# Fitting a nanobody to SirA

The surface this nanobody covers on SirA, a protein from the Pasteurellaceae, consists of one face of a helix, the loop leading into it and a neighbouring strand. It is greasy in the middle, with charged side chains around the rim. All structures and outcomes here are computed by a structural model, so the effects are plausible but have not been measured.

Target sequence: MQYRLDLTGYICPLPLLMARQVLDKLEKGAILTLFLNHTSAVTDFVSLCEQQGYQLISTENSADKFILTIKK

Starting nanobody: QVQLQESGGGLVQAGGSLRLSCAASGTLNSLSFMGWYRQAPGKEREFVAAIDWDGRTVYADSVKGRFTISRDNAKNTVYLQMNSLKPEDTAVYYCAVFEPNVELFRVRDYWGQGTQVTVSS

This is the structural model for those sequences.
């Protein structure tokens, strides 16, 4: 029930749409870890989680990427 | 594998309209996105618009309000309605399909050969 998706090759706004579509198709309780470049804004993913009722478990910010973990 | 065939490009005067089409061969799954990128001479390829299986859309700021992307899942075809065209829209337009795959930890992408759009002043 743990999944990963590397979206570092894509720039805003496409990664948010990809994450939304993948989460829509995953099973309830699935954990998805996203790898994003710095063109993506963490606040957009916070808003997605609030709107859809997902749990943002963790965020990790490094010099060249964000790593976000979301539970459906 | 997915093969893509664009059509509908051409020469149009500023302020005019064109409709691009792209048909995909093969099977697309419900995680697939279809979209458009463009590349002007001497510039990098840039994102234009994308649509997911369920009809959700995203647009580049430069085309928002002028371009509309739509998708016919029964025909495996994506369309780009381009209105209020400007000379700055002149580019080769590429159709793309993106398939997120969480088992492979990546997105698979497929690209068409491109269709030329030329907007004259």
């Amino acid at each position: 029930m743990q999944y990963r998706l590397d979206l570092t090759g894509y720039i805003c706004p496409l990664p948010l749409l990809m994450a939304r579509q993948v989460l829509d198709k995953l099973e309830k309780g699935a954990i998805l870890t996203l790898f994003l470049n710095h063109t993506s804004a963490v606040t957009d993913f916070v808003s997605l989680c609030e709107q859809q009722g997902y749990q943002l478990i963790s965020t990790e910010n490094s010099a060249d990427k964000f790593i976000l973990t979301i539970k459906k | 594998q997915v093969q893509l065939q664009e059509s509908g490009g051409g020469l149009v005067q500023a302020g005019g309209s064109l409709r691009l089409s792209c048909a995909a061969s093969g099977t697309l799954n419900s995680l697939s996105f279809m979209g458009w990128y463009r590349q002007a001479p001497g510039k990098e390829r840039e994102f234009v618009a994308a649509i997911d299986w369920d009809g959700r859309t995203v647009y580049a700021d430069s085309v928002k309000g002028r371009f509309t992307i739509s998708r016919d899942n029964a025909k495996n075809t994506v369309y780009l309605q381009m209105n209020s065209l400007k000379p700055e829209d002149t580019a080769v337009y590429y159709c793309a399909v993106f398939e997120p795959n969480v088992e492979l930890f990546r997105v698979r992408d497929y690209w068409g050969q491109g269709t030329q759009v030329t907007v004259s002043s």

Residues are numbered sequentially along each chain, with no antibody numbering scheme. At the start, the binder's CDR1 and CDR2 loops lie against the target helix, which runs from Leu14 to Lys25. CDR3 stretches from the helix past the target's Tyr10 to the strand spanning Tyr3 to Asp6. Each step makes a substitution in the incumbent, the best design so far, and is judged against it.

## Step 1: L31W

I'm worried that L31W might wreck binding. Should I be?

No, it is predicted to enhance it. In CDR1, the binder's Leu31 rests against the target's Gln21 and Lys25. Tryptophan keeps the Lys25 contact and trades Gln21 for Val22, while the binder's Arg56 slips away from the target's Leu17. The broad indole ring probably makes a better cover for the valine and the lysine's hydrocarbon stem. L31W joins the incumbent.

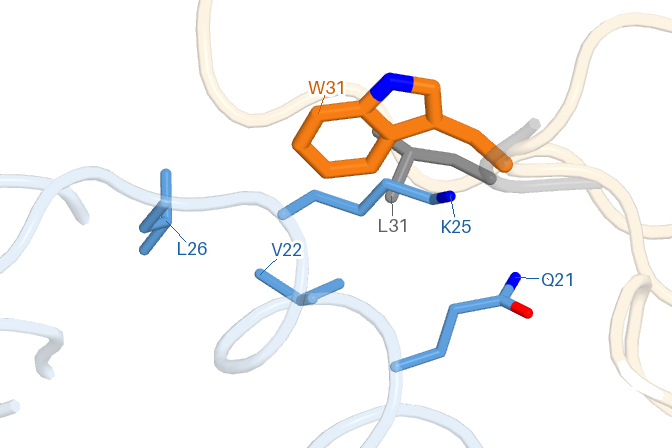
L31W beside the target's Gln21, Val22, Lys25 and Leu26, with the old side chain in gray, the new one in orange and target residues in blue. The close-ups each come from a single predicted structure, whose polar contacts are dashed; a bond that most other predictions lack is treated as absent in the text.

## Step 2: W31Y

Would the W31Y variant be a stronger or a weaker candidate for binding SirA?

Weaker, by the prediction. Tyrosine meets the same target residues as tryptophan, Val22 and Lys25, although the binder's Asp52 loses contact with the target's Leu17. A smaller ring with a polar tip may cover this patch less fully, so being aromatic does not seem to be enough. Trp31 stays.

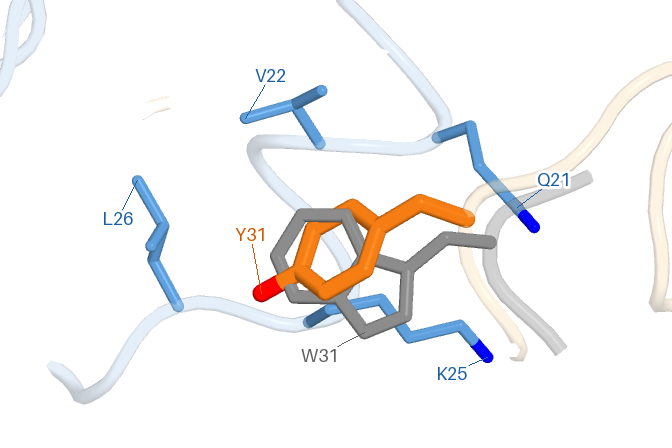
W31Y with the target's Gln21, Val22, Lys25 and Leu26.

## Step 3: R106K

I'm deciding whether to order the R106K variant. Does it bind better or worse than the incumbent?

Neither; predicted binding is about the same. The binder's Arg106, in CDR3, only grazes the target's Leu5 and Asp6, and lysine does likewise. The swap keeps a positive charge on a flexible chain at the margin of the interface, which may be why it matters so little. Arginine is retained.

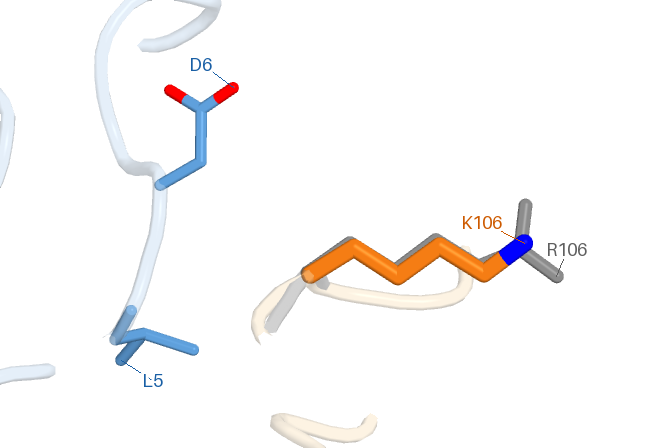
R106K next to the target's Leu5 and Asp6.

## Step 4: W53K

Does W53K compromise recognition of the target?

Yes, recognition is expected to suffer. The binder's Trp53, in CDR2, makes only glancing contact with the target's Gln21, and lysine finds no lasting partner. The binder's Asp52 also loses its contact with the target's Leu17. The tryptophan may help hold the loop in shape, or a new positive charge may be unwelcome near a helix bearing arginine and lysine. Trp53 is kept.

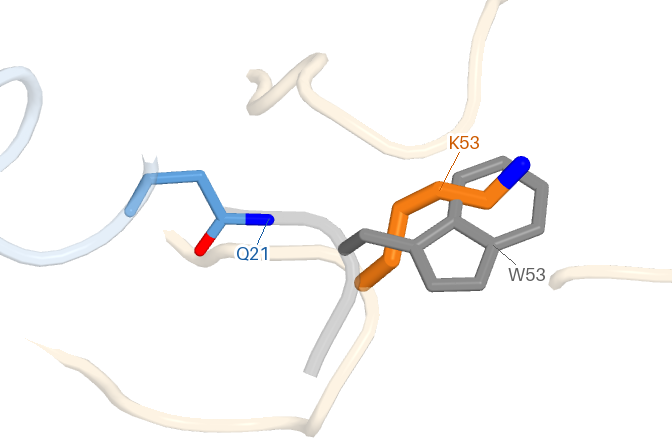
W53K and the target's Gln21.

## Step 5: S30N

Should I worry that S30N will spoil binding?

No, it seems to leave binding alone in the model. In this comparison the binder's Ser30, in CDR1, just brushes the target's Gln21 and Lys25, while asparagine shows a backbone hydrogen bond to Gln21. Serine makes that bond in the starting design too, so it does not appear to need the new side chain. The incumbent is unchanged.

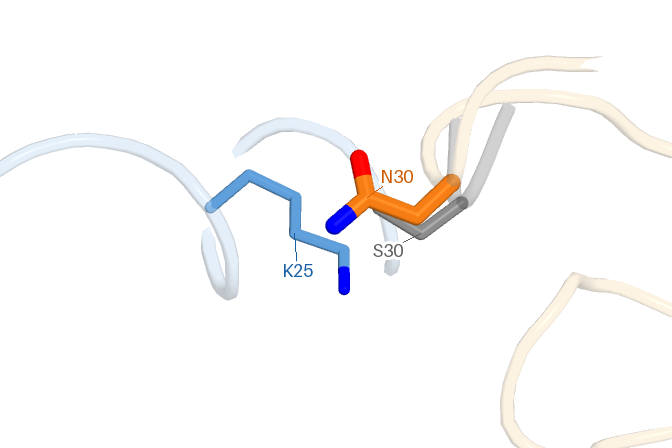
S30N near the target's Lys25.

## Step 6: S32A

Is the S32A variant a stronger or a weaker candidate?

It is predicted to be weaker. The binder's Ser32 lightly touches the target's Gln21, whereas alanine has no consistent contact with SirA. So faint a contact hardly explains the loss. The serine hydroxyl might help organize CDR1, but that is conjecture. Ser32 remains.

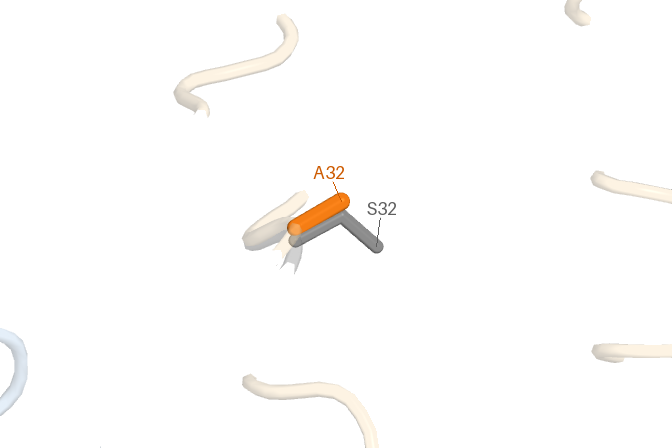
S32A, with no target residue close enough to be drawn.

## Step 7: R56E

If I order the R56E variant, should I expect better or worse binding than the incumbent's?

Neither; the computed result is much the same. The binder's Arg56, in CDR2, forms a salt bridge with the target's Asp24 but also lies against the like-charged Arg20. Glutamate stays against Arg20 and makes its salt bridge there instead. With both charges on offer at this part of the helix, reversing the binder's charge seems simply to exchange partners. The substitution is not adopted.

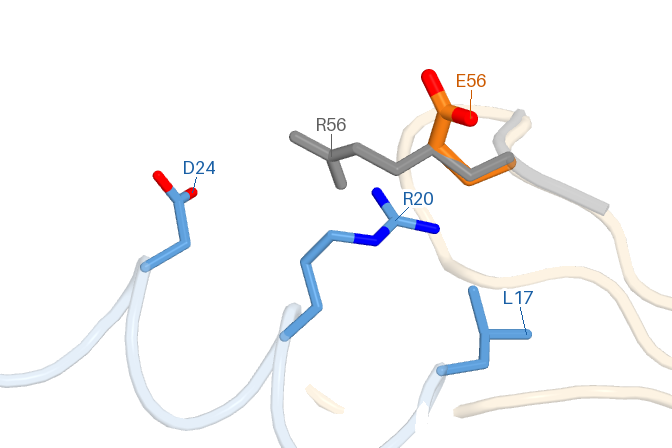
R56E among the target's Leu17, Arg20 and Asp24.

## Step 8: F105M

Is recognition of SirA compromised by F105M?

No, it is predicted to be unaffected. The binder's Phe105, in CDR3, leans on the target's Arg4 and shares a backbone-to-backbone hydrogen bond with Asp6. Methionine preserves both interactions, suggesting that the strand has no particular need for an aromatic ring. The incumbent keeps phenylalanine.

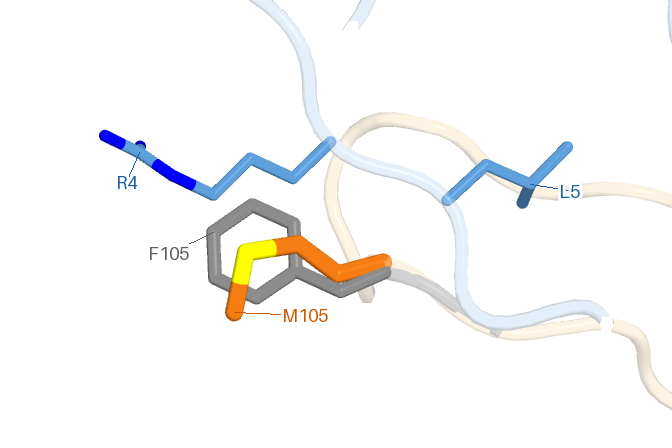
F105M beside the target's Arg4 and Leu5.

## Step 9: I51T

Could I51T ruin binding?

No, modelled binding holds steady. The binder's Ile51, at the start of CDR2, is only just within reach of the target's Leu17, and so is threonine. The replacement is smaller and more polar but still branches next to the backbone, and this peripheral position apparently accepts either. Ile51 stays.

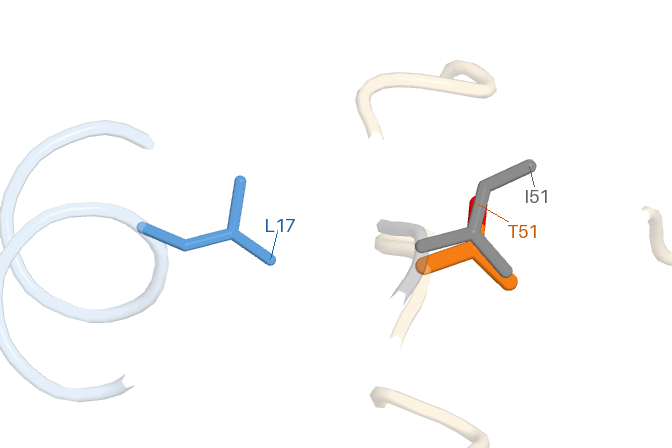
I51T and the target's Leu17.

## Step 10: R56Y

Would R56Y make a stronger or a weaker candidate?

Neither; the prediction has it as equivalent. Tyrosine at binder position 56 still lies against the target's Arg20, but it gives up both arginine's salt bridge to Asp24 and its repulsion from Arg20. Those changes may cancel. Since positive, negative and neutral side chains all fare alike, charge at this position seems to count for little overall. Arg56 is retained.

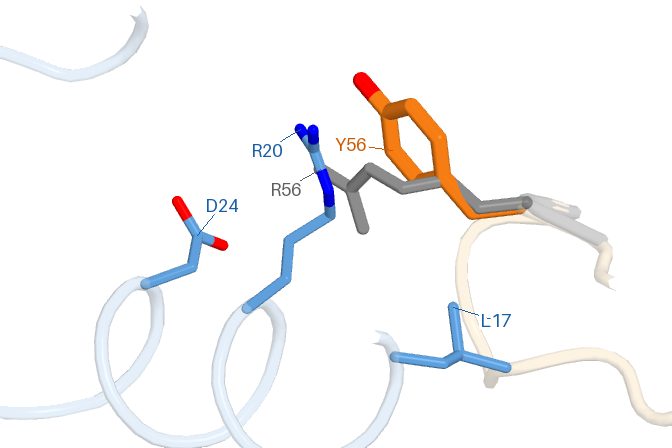
R56Y with the target's Leu17, Arg20 and Asp24.

## Step 11: R106M

Before I order the R106M variant, does it bind better or worse than the incumbent?

Neither; binding is expected to be similar. Arginine at binder position 106 skims the target's Leu5 and Asp6, while methionine skims only Leu5. Removing the charge costs nothing evident, which suggests that any attraction to Asp6 contributes little. The incumbent stands.

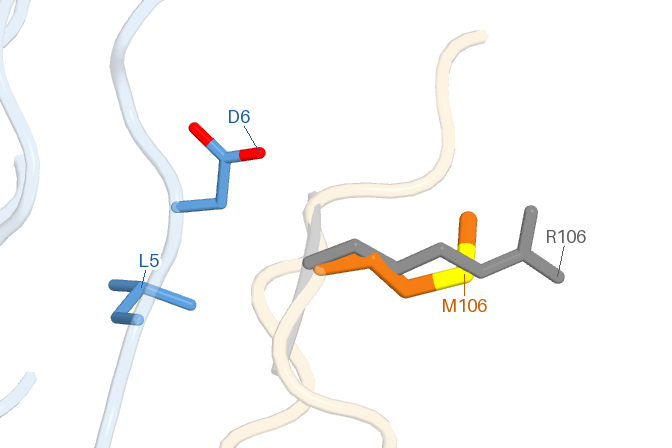
R106M near the target's Leu5 and Asp6.

## Step 12: P100A

Does P100A impair recognition of the target?

Yes, the model predicts poorer recognition. The binder's Pro100, in CDR3, nestles against the target's Leu5 and Val22, where strand and helix meet. Alanine loses Leu5 and scarcely reaches Val22. A new backbone hydrogen bond from the binder's Ser30 to the target's Lys25 does not make up the difference. Proline probably both fills this nonpolar spot and stiffens the loop, and it is kept.

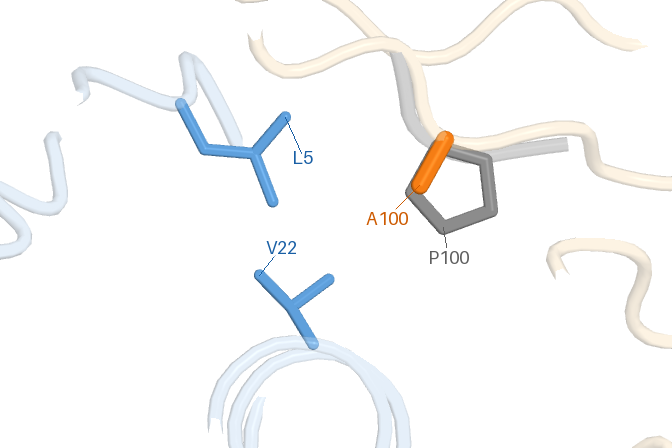
P100A with the target's Leu5 and Val22.

## Step 13: F105E

I'm concerned that F105E might damage binding. Am I right to be?

No, binding is predicted to improve. Like phenylalanine, glutamate at binder position 105 lies along the target's Arg4 and keeps the backbone hydrogen bond to Asp6. It also adds a salt bridge with Arg4. Methionine kept the same contacts without a charge and brought no gain, so the charge pairing is the likely cause. F105E is carried forward alongside L31W.

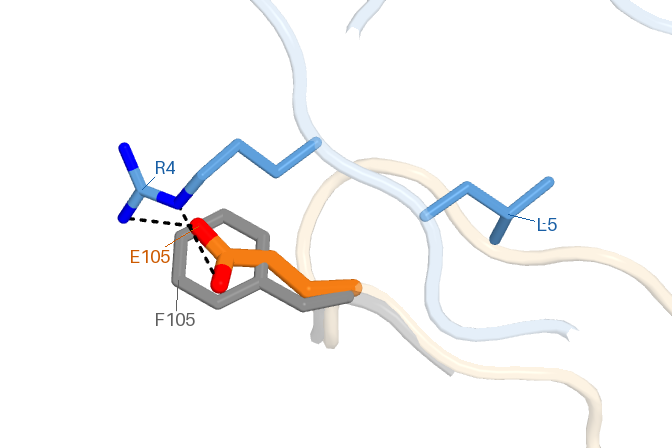
F105E beside the target's Arg4 and Leu5.

## Step 14: S30Y

Would the S30Y variant be a stronger or a weaker candidate for binding?

Weaker, according to the model. Tyrosine at binder position 30 keeps serine's backbone hydrogen bond to the target's Gln21 and adds contact with Lys25. Elsewhere, the binder's Trp31 reaches the target's Leu26 and its Asp54 forms a salt bridge with Lys25, but its framework residue Phe47 comes off the target's Leu14. The bulky ring may tip the nanobody toward one end of the helix at the expense of the other. New contacts need not add up to a better design, and Ser30 stays.

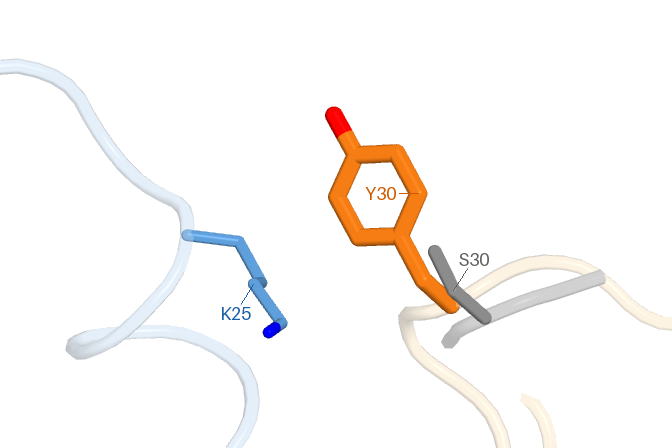
S30Y next to the target's Lys25.

## Step 15: F33I

I'm thinking of ordering the F33I variant. Does it bind better or worse than the incumbent?

Better; predicted binding improves. The binder's Phe33, in CDR1, sits on the target's Leu17, Met18 and Gln21. Isoleucine holds on to the hydrophobic Leu17 and Met18 and lets go of the polar Gln21. A compact, branched side chain may fit the middle of the helix more comfortably than a flat ring, although the contacts alone do not establish this. F33I enters the incumbent.

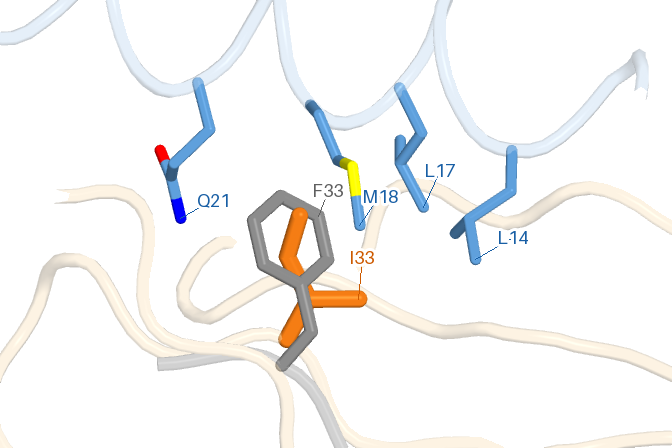
F33I against the target's Leu14, Leu17, Met18 and Gln21.

## Step 16: S30T

Does S30T compromise recognition?

No, modelled recognition is essentially unchanged. Threonine at binder position 30 makes the same backbone hydrogen bond to the target's Gln21 as serine. Taken with the asparagine and tyrosine results, this suggests room for a modest polar side chain but not for a large ring. Serine is retained.

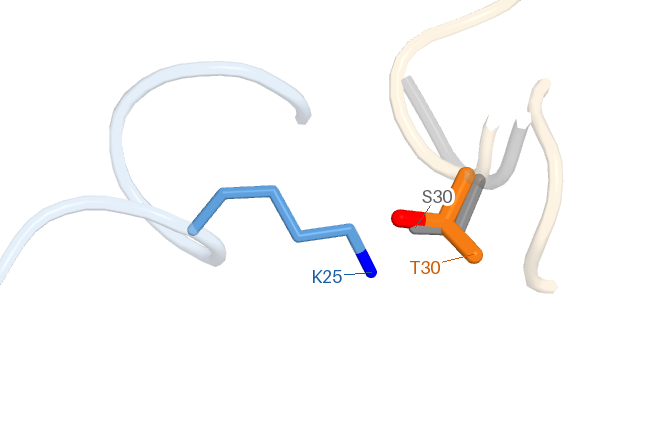
S30T near the target's Lys25.

## What SirA wants from a binder

The best design overall is L31W+F33I+F105E. It is predicted to be a far better binder than the starting nanobody, and its interface is modelled with confidence.

Final nanobody: QVQLQESGGGLVQAGGSLRLSCAASGTLNSWSIMGWYRQAPGKEREFVAAIDWDGRTVYADSVKGRFTISRDNAKNTVYLQMNSLKPEDTAVYYCAVFEPNVELERVRDYWGQGTQVTVSS

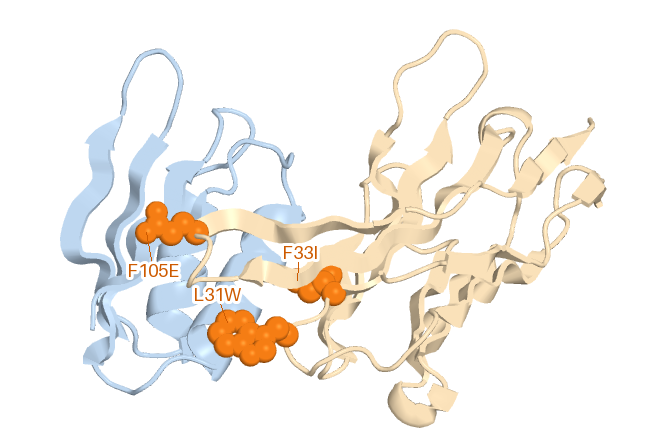
The whole final complex, with the target in pale blue, the binder in pale orange and the side chains that differ from the start as orange spheres.

On the helix, the predictions favor well-fitted nonpolar side chains: a broad tryptophan at binder position 31 over the target's Val22 and Lys25, a compact isoleucine at 33 on Leu17 and Met18, and proline at 100 against Val22. On the strand, they favor glutamate at binder position 105, paired with the target's Arg4 while its backbone bonds to Asp6.

The binder's Phe47, Val58, Phe98 and Val107 cover the rest of the hydrophobic centre, around the target's Tyr10, Pro13, Leu14, Leu17 and Met18. The binder's Val102 meets the target's Tyr3, and its Asp109 hydrogen-bonds to Tyr10. None of these positions is varied here, so their ideal side chains are unknown.

Binder positions 51, 56 and 106 tolerate the substitutions tried, and position 30 accepts small polar residues. The predictions argue against tyrosine at 30 or 31, alanine at 100, and replacing Ser32 with alanine or Trp53 with lysine, even though those last two residues hardly meet the target.